Design review of a minibinder against a bacterial cupin domain-containing protein

Target sequence: MDIRRNGTSPSTSGPADYFTGNVRLDTPFKAEAPGRTGGAIVTFEPGARTAWHTHPLGQLVIVTAGLGWAQREGGPIEEIRPGDVVWFPPGEKHWHGATDRTAMTHVAIAEAENGSPVTWLEKVTDEQYHGKTA

Starting binder sequence: SEEDRNYTQKDMKDLIKEFNEFAEKYKNDPKKKKLLEKYEEELYDKAYDFFMQLGDKNESYEEAKELVEEAKEKVEN

Folding the sequences together gives this model.
């Protein structure tokens, strides 16, 4: 049993290549082989979000605080709330982040396939973020 | 210069593919297969850090490339 206490590891910033706005990563974890699970606690400031991306084996997002937005390619922007369990299926292009007025915190969990948990795509523009793309 | 120090997701995926194709050649050799499985674990650990940008991504790529080169050398020699 290994307890990863929040606040005992340095916080890091979400990489600017793959996030817009201010994003903080806390309590990262990565399973040892043969496990392939990895994740972190992710906090988005208002307006912050991921790039569009896919997960080869899917992603769980469990919202713990604030209010967020998520969108699959071709779908509407959906609000995500504390207690929600969001499942992004393998290969589904999506993004998620905070709303434009409130921060959001979630746990992210994904499995790696051949060492890769994710494929990052283009950034979400301000127009897309506010739902002006279709 | 960008061509020297800015490795991409495609670069890492190509490196992993190169290793996997190399390892497939030895799937029926138990000793070499076991050795390559250890290199696979180390490679995938560096690849994860690269894709998540946990630390310097260029260092993660270069370490992954060294693992692939070392694996090939130890298996072929």
């Amino acid at each position: 049993m290994d307890i990863r206490r929040n606040g005992t590891s340095p916080s890091t910033s979400g990489p600017a290549d793959y996030f817009t706005g201010n994003v903080r990563l806390d309590t990262p974890f990565k399973a040892e082989a043969p496990g392939r699970t990895g994740g972190a606690i992710v906090t988005f400031e208002p307006g912050a979000r991921t790039a569009w991306h896919t997960h080869p084996l899917g992603q769980l997002v469990i919202v713990t605080a604030g209010l967020g937005w998520a969108q699959r390619e071709g779908g509407p922007i959906e609000e995500i709330r504390p207690g929600d369990v969001v499942w992004f299926p393998p290969g589904e292009k999506h993004w998620h982040g905070a709303t434009d007025r409130t921060a959001m915190t979630h746990v992210a969990i994904a499995e790696a396939e051949n060492g890769s948990p994710v494929t990052w795509l283009e950034k979400v523009t301000d127009e897309q973020y506010h739902g002006k793309t279709a | 210069s960008e061509e020297d120090r800015n490795y991409t997701q495609k670069d890492m995926k190509d490196l992993i593919k190169e290793f996997n194709e190399f390892a497939e050649k030895y799937k029926n050799d138990p000793k070499k297969k076991k050795l390559l499985e250890k290199y696979e674990e180390e490679l995938y650990d560096k690849a994860y850090d690269f894709f998540m940008q946990l630390g310097d991504k260029n260092e993660s790529y270069e370490e992954a490339k060294e693992l692939v080169e070392e694996a090939k050398e130890k298996v072929e020699n």

None of these binders has been made or tested; all structures and binding effects are computed predictions.

The first trial is D45W, replacing the binder's Asp45, which forms a salt bridge with the target's Lys30. With D45W, the binder is expected to bind far less tightly. No reliable binding pose emerges. Trading a charge pair for a bulky neutral ring is the likely cost, and the starting design remains the template.

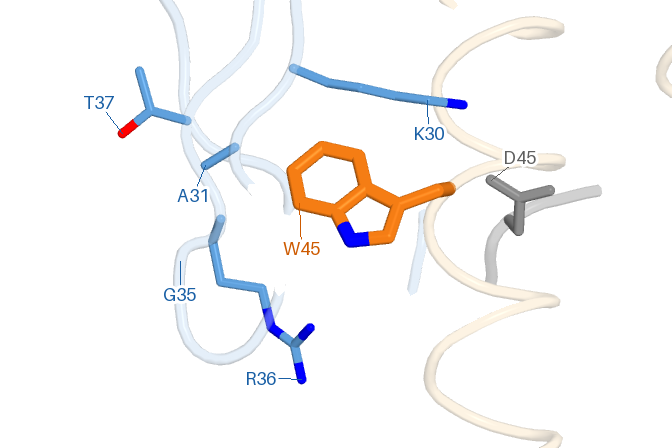
D45W near the target's Lys30 and Arg36, with the old side chain gray, the new one orange and target residues blue. Throughout, dashed lines are the polar contacts of just the one model drawn; a bond that most other predictions lack is treated as absent in the text.

I16N changes the binder's Ile16, which only grazes the target's Asn114. The variant is predicted to lose affinity. Asn16 hydrogen-bonds to the Asn114 backbone, but despite gains elsewhere, the binder's Ala47 and Phe51 lose packing on the target's Gly115 and Pro117. The new bond may not repay the cost of shielding a polar group from water.

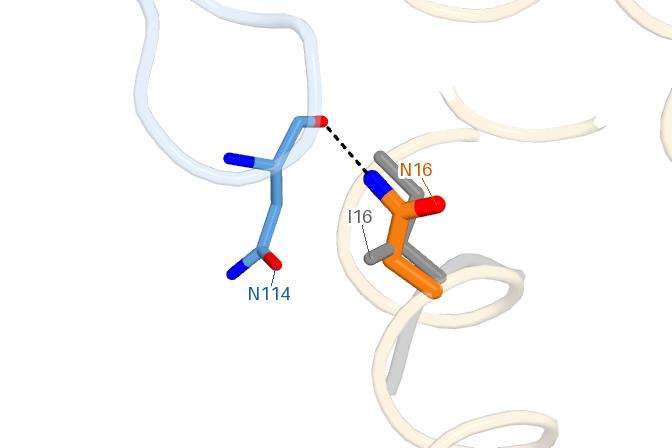
I16N beside the target's Asn114.

Q9W/Y48A/F51H alters two binder residues that hydrogen-bond to the target's Trp120, Gln9 and Phe51 (the latter through its backbone), along with Tyr48, which rests on the target's Lys30, Gly38 and Pro117. The modelled complex is far weaker than the template's. Its pose is uncertain. Removing the central ring at 48 is a plausible cause, though no change is isolated.

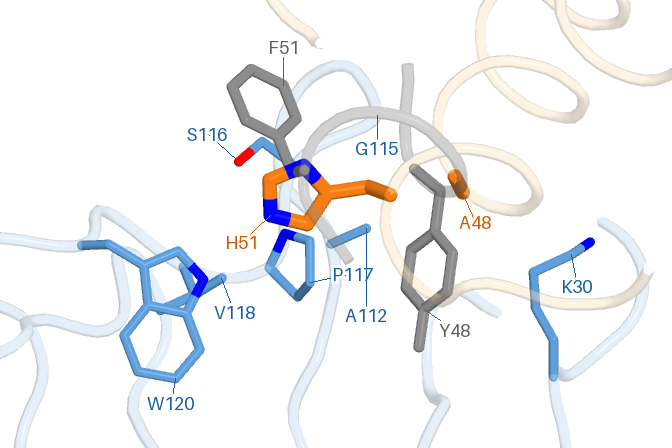
F51H and Y48A near the target's Lys30, Pro117 and Trp120.

Y48W/F51H/Q53G revisits both rings and removes the side chain of the binder's Gln53, which touches the target's Pro15, Asp17 and Tyr18. Predicted affinity goes up, and this variant becomes the template. Trp48 keeps the tyrosine's contacts and adds the target's Ala112, His51 retains the Trp120 bond with less packing, and Gly53 makes almost no contact. The broader ring at 48 may cover the surface better, but the three changes share the credit.

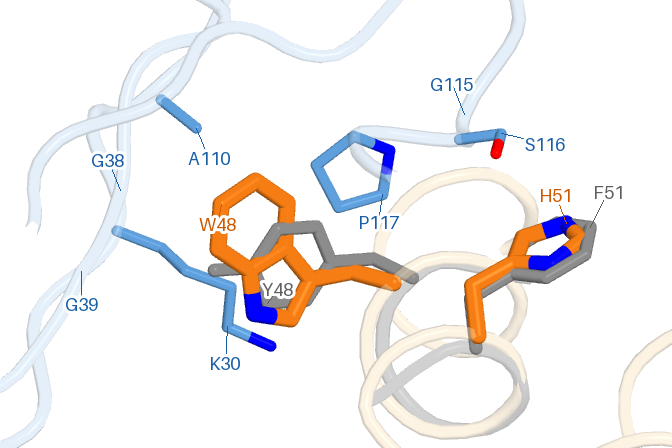
Y48W and F51H near the target's Lys30, Gly38 and Pro117.

I16V/N20L changes two binder residues at the target's Asn114: Ile16 now packs against it, and Asn20 hydrogen-bonds to it. Binding is computed to be stronger than the template's, and both changes are carried forward. Val16 and Leu20 each pack on Asn114. Together with I16N, this suggests that nonpolar contact suits this spot better than hydrogen bonds from the binder's first helix.

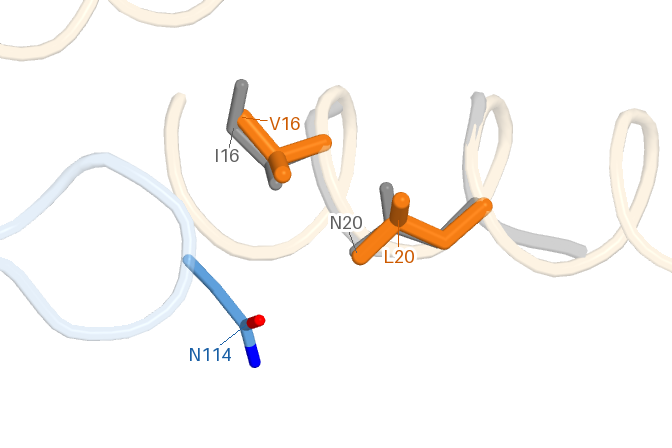
I16V and N20L around the target's Asn114.

D4Q/A47L changes the binder's Asp4, which has no stable target contact, and Ala47, which sits against the target's Gly115. The pair is predicted to impair binding severely. Leu47 still meets Gly115, but the binder's Val16 and Leu20 leave the target's Asn114, and its Lys13 loses a hydrogen bond to the target's Thr119. Leucine may wedge apart a close fit, although D4Q cannot be excluded.

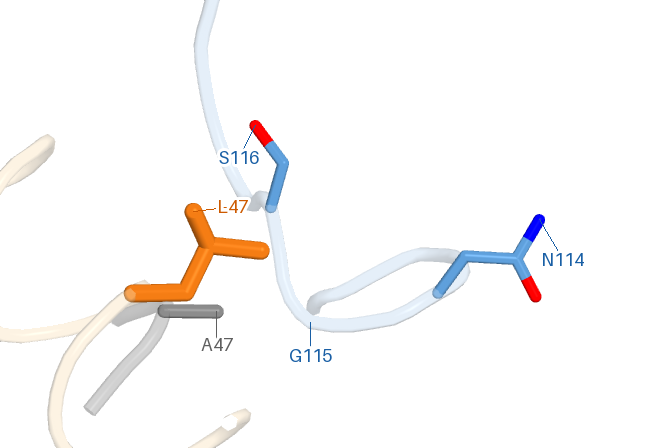
A47L beside the target's Asn114, Gly115 and Ser116.

A47H alone replaces the same small side chain facing the target's Gly115. With A47H, the binder is expected to bind less tightly. His47 reaches the target's Ser116 and hydrogen-bonds to its Asn114 backbone, yet the binder's Val16 again loses Asn114. Both larger residues tried at 47 point to limited room there.

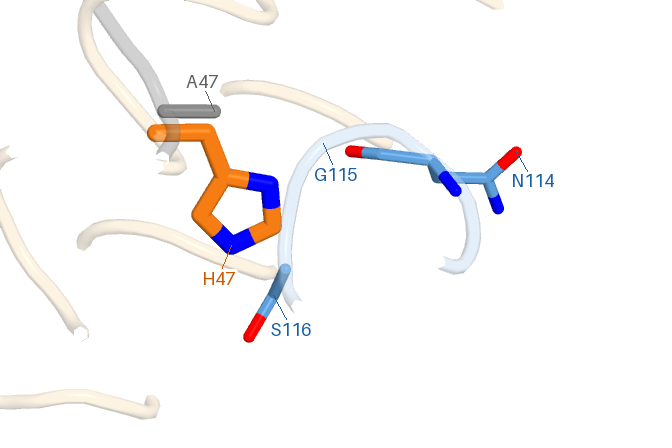
A47H beside the target's Asn114, Gly115 and Ser116.

Q9S/W48A/M52F removes the binder's Gln9, bonded to the target's Trp120 backbone, and replaces Trp48 and Met52, both lying on the target's Pro117. The variant is predicted to lose much of its affinity. The pose shifts: Ser9 makes only glancing contact, and Ala48 keeps just a backbone bond to the target's Gly115. Phe52 spreads onto the target's Gly38, Gly39 and Ala110, apparently without making up for these losses.

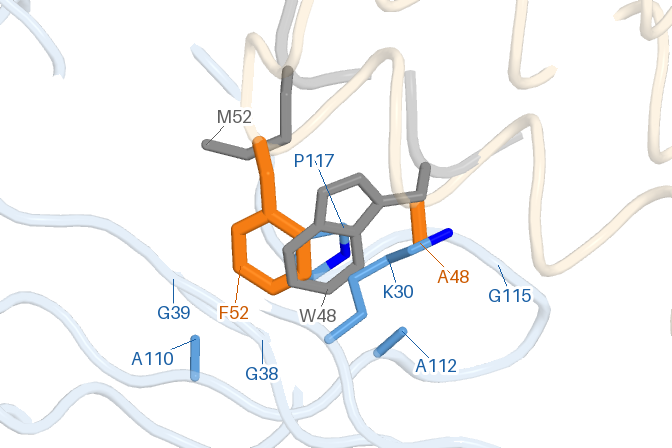
W48A and M52F near the target's Gly38, Ala110 and Pro117.

Q9L/Y44Q/D45W replaces the binder's Gln9, Tyr44 and Asp45, which respectively contact the target's Trp120, its Arg36, Asn114 and Gly115, and its Lys30. The modelled complex binds far less tightly than the template's. Leu9 cannot make the side-chain hydrogen bond, Gln44 leaves Asn114 and Gly115, and Trp45 trades the salt bridge for packing and a bond to the target's Ala31 backbone. Any of these could contribute, and D45W already fares badly alone.

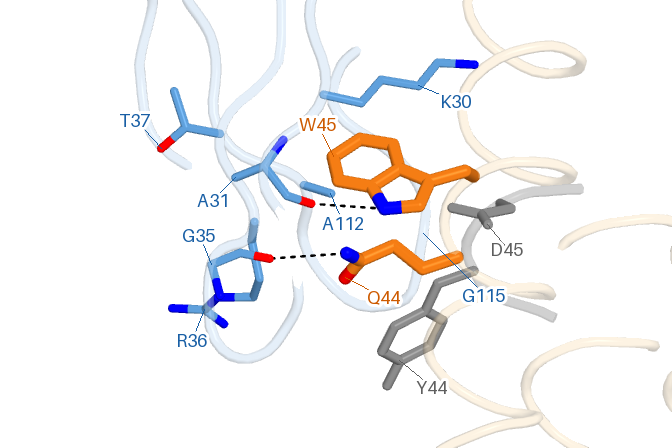
Y44Q and D45W near the target's Lys30, Ala31 and Arg36.

E76L changes the binder's Glu76, which has no lasting contact with the target. Predicted affinity stays about level, and the template is kept. Leu76 makes no stable contact either, which probably explains the indifference.

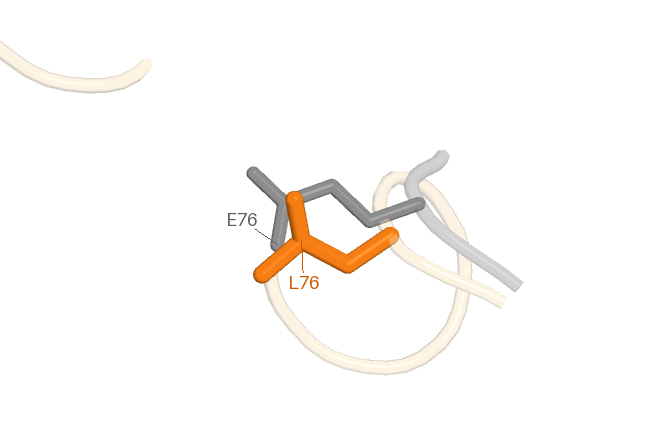
E76L, with no target residue close enough to draw.

Q9K/E41D/D49E changes the binder's Gln9, bonded to the target's Trp120; Glu41, which touches the target's Ala33 and pairs with its Arg36; and Asp49, which brushes its Lys30. Computed binding is much weaker than the template's. Lys9 and Asp41 keep their predecessors' contacts, while Glu49 has none that persist. The binder's Lys13, Leu20 and Lys57 lose the target's Thr119, Asn114 and Tyr18, respectively, but the local contacts do not explain so large a drop.

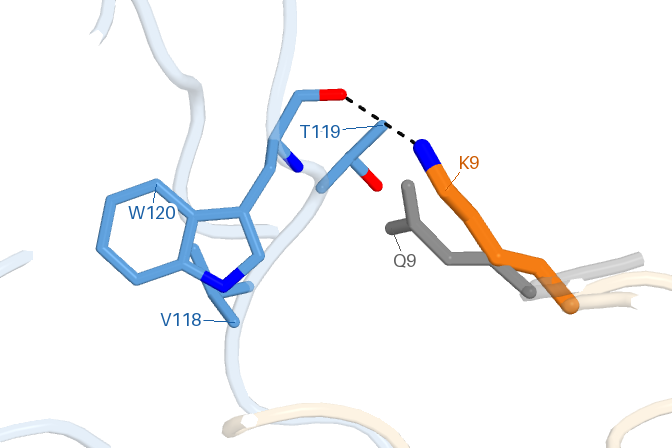
Q9K near the target's Val118, Thr119 and Trp120.

Y44F removes the hydroxyl from the binder's Tyr44, which lies against the target's Arg36, Asn114 and Gly115. The change is predicted to leave binding about where it is, and is not adopted. Phe44 touches the same residues, suggesting that the ring does the work in this template.

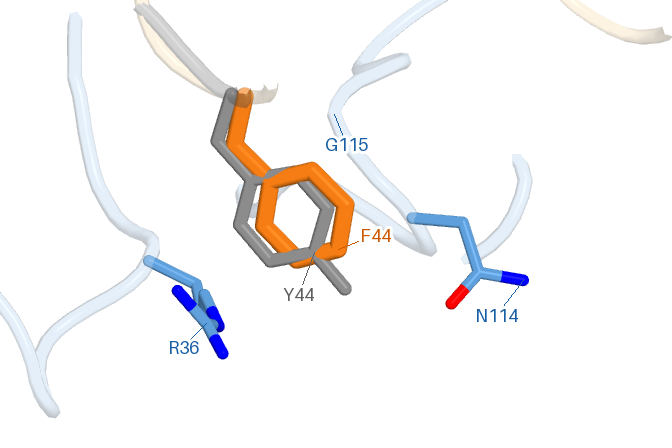
Y44F beside the target's Arg36, Asn114 and Gly115.

L43I/Y44F repeats that change and alters the binder's Leu43, which has no persistent target contact. The binder is expected to bind about as tightly as the template, which stays in place. Ile43 remains off the interface and Phe44 packs as before, so the target probably sees little difference.

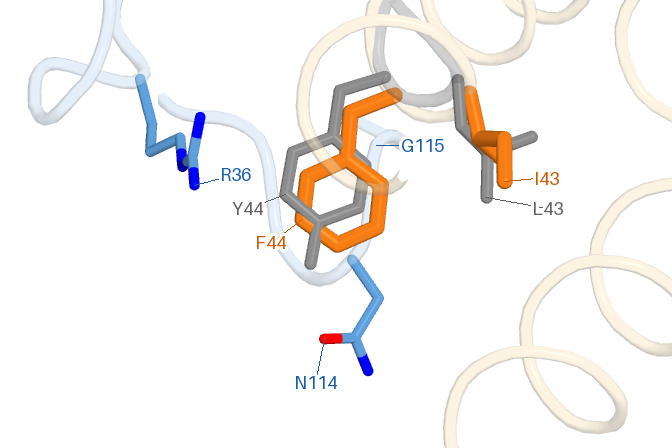
L43I and Y44F, with the target's Arg36, Asn114 and Gly115.

H51N/M52F/G53F changes the binder's His51, which contacts the target's Ser116 and Trp120; Met52, on its Pro117; and Gly53, which skims its Pro15 and Tyr18. The variant is predicted to lose affinity. Asn51 preserves the histidine's contacts, Phe52 adds the target's Gly39 and Ala40, and Phe53 settles among its Pro15, Tyr18, Phe19, Leu25 and Trp120. However, the binder's Lys13 and Leu20 lose the target's Thr119 and Asn114, so the added bulk may displace the first helix.

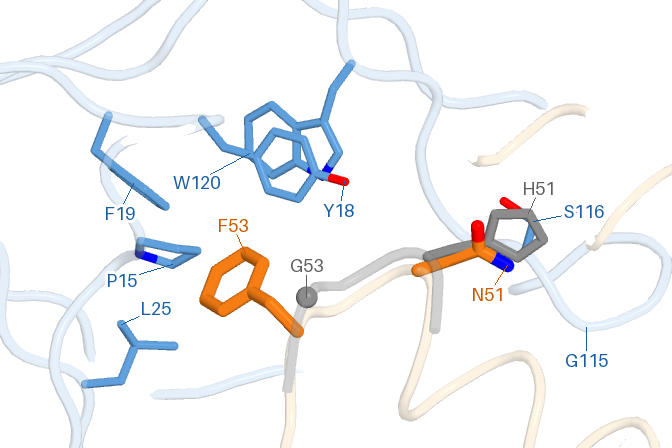
H51N and G53F near the target's Tyr18, Phe19, Leu25 and Trp120.

N77Q lengthens the binder's terminal Asn77, which does not engage the target. The modelled complex binds about as tightly as the template's, and the change is dropped. Gln77 likewise finds no steady partner, so little effect is unsurprising.

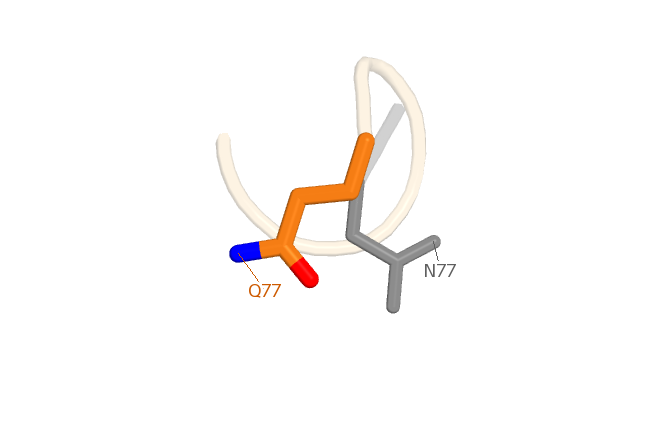
N77Q, with no target residue near enough to show.

E40K reverses the charge of the binder's Glu40, which forms a salt bridge with the target's Arg36. Predicted affinity rises, and this variant becomes the template. Lys40 sits close to the like-charged Arg36, so its own contact does not explain the gain. New hydrogen bonds from the binder's Gln9 to the target's Val118 backbone and from its Tyr44 to the target's Asn114 suggest a favorable adjustment elsewhere.

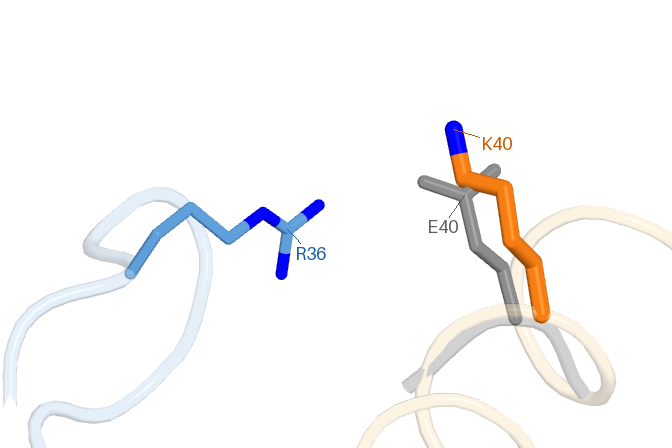
E40K beside the target's Arg36.

K40D/Y44Q/H51S changes the binder's Lys40, near the target's Arg36; Tyr44, on its Arg36, Asn114 and Gly115; and His51, against its Ser116 and Trp120. Binding is computed to be far weaker than the template's. Asp40 hardly reaches Arg36, and Gln44 loses it. Gln44 and Ser51 form new hydrogen bonds to Gly115 and Ser116, but the binder's Glu41 and Asp49 lose salt bridges to the target's Arg36 and Lys30. Losing the two rings may loosen the fit, though the changes cannot be separated.

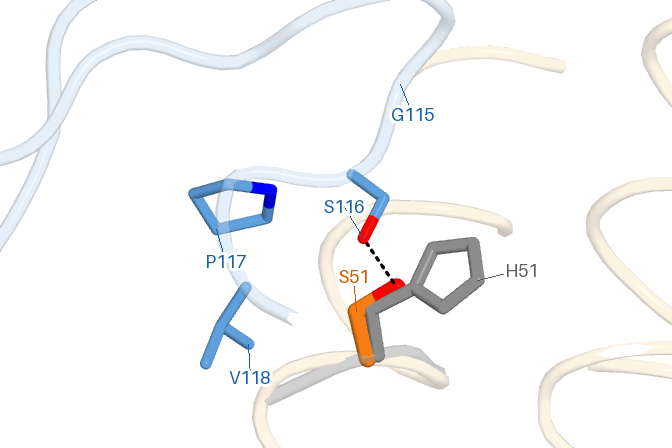
H51S beside the target's Gly115, Ser116 and Pro117.

The best design overall carries I16V/N20L/E40K/Y48W/F51H/Q53G. It is predicted to bind far better than the starting design, with a confidently modelled interface.

Final binder sequence: SEEDRNYTQKDMKDLVKEFLEFAEKYKNDPKKKKLLEKYKEELYDKAWDFHMGLGDKNESYEEAKELVEEAKEKVEN

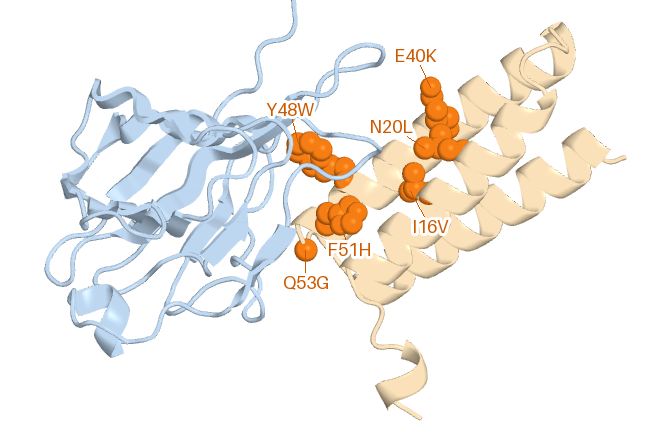
The whole final complex, with the target pale blue, the binder pale orange and the side chains that differ from the start as orange spheres.

The predictions favor a binder that fits closely around the target's loop from Asn114 to Pro117. On the binder, that means a large aromatic at 48, a ring at 44, a small residue at 47, and nonpolar side chains at 16 and 20. His51 and Met52 continue the packing, and glycine suffices at 53. The evidence for 20, 48 and 51 to 53 comes only from combined changes.

Around this core, the models favor the binder's Asp45 and Glu41 opposite the target's Lys30 and Arg36, and its Gln9 and Lys13 hydrogen-bonding to the target's Val118 to Trp120. Lysine is preferred to glutamate at binder position 40, despite the neighboring positive charge. The predictions argue against bulk at 47, tryptophan at 45 and asparagine at 16, and suggest caution with any change that strips the rings at 44 or 48, or gains local contact while pulling the first helix off the target's Asn114 and Thr119.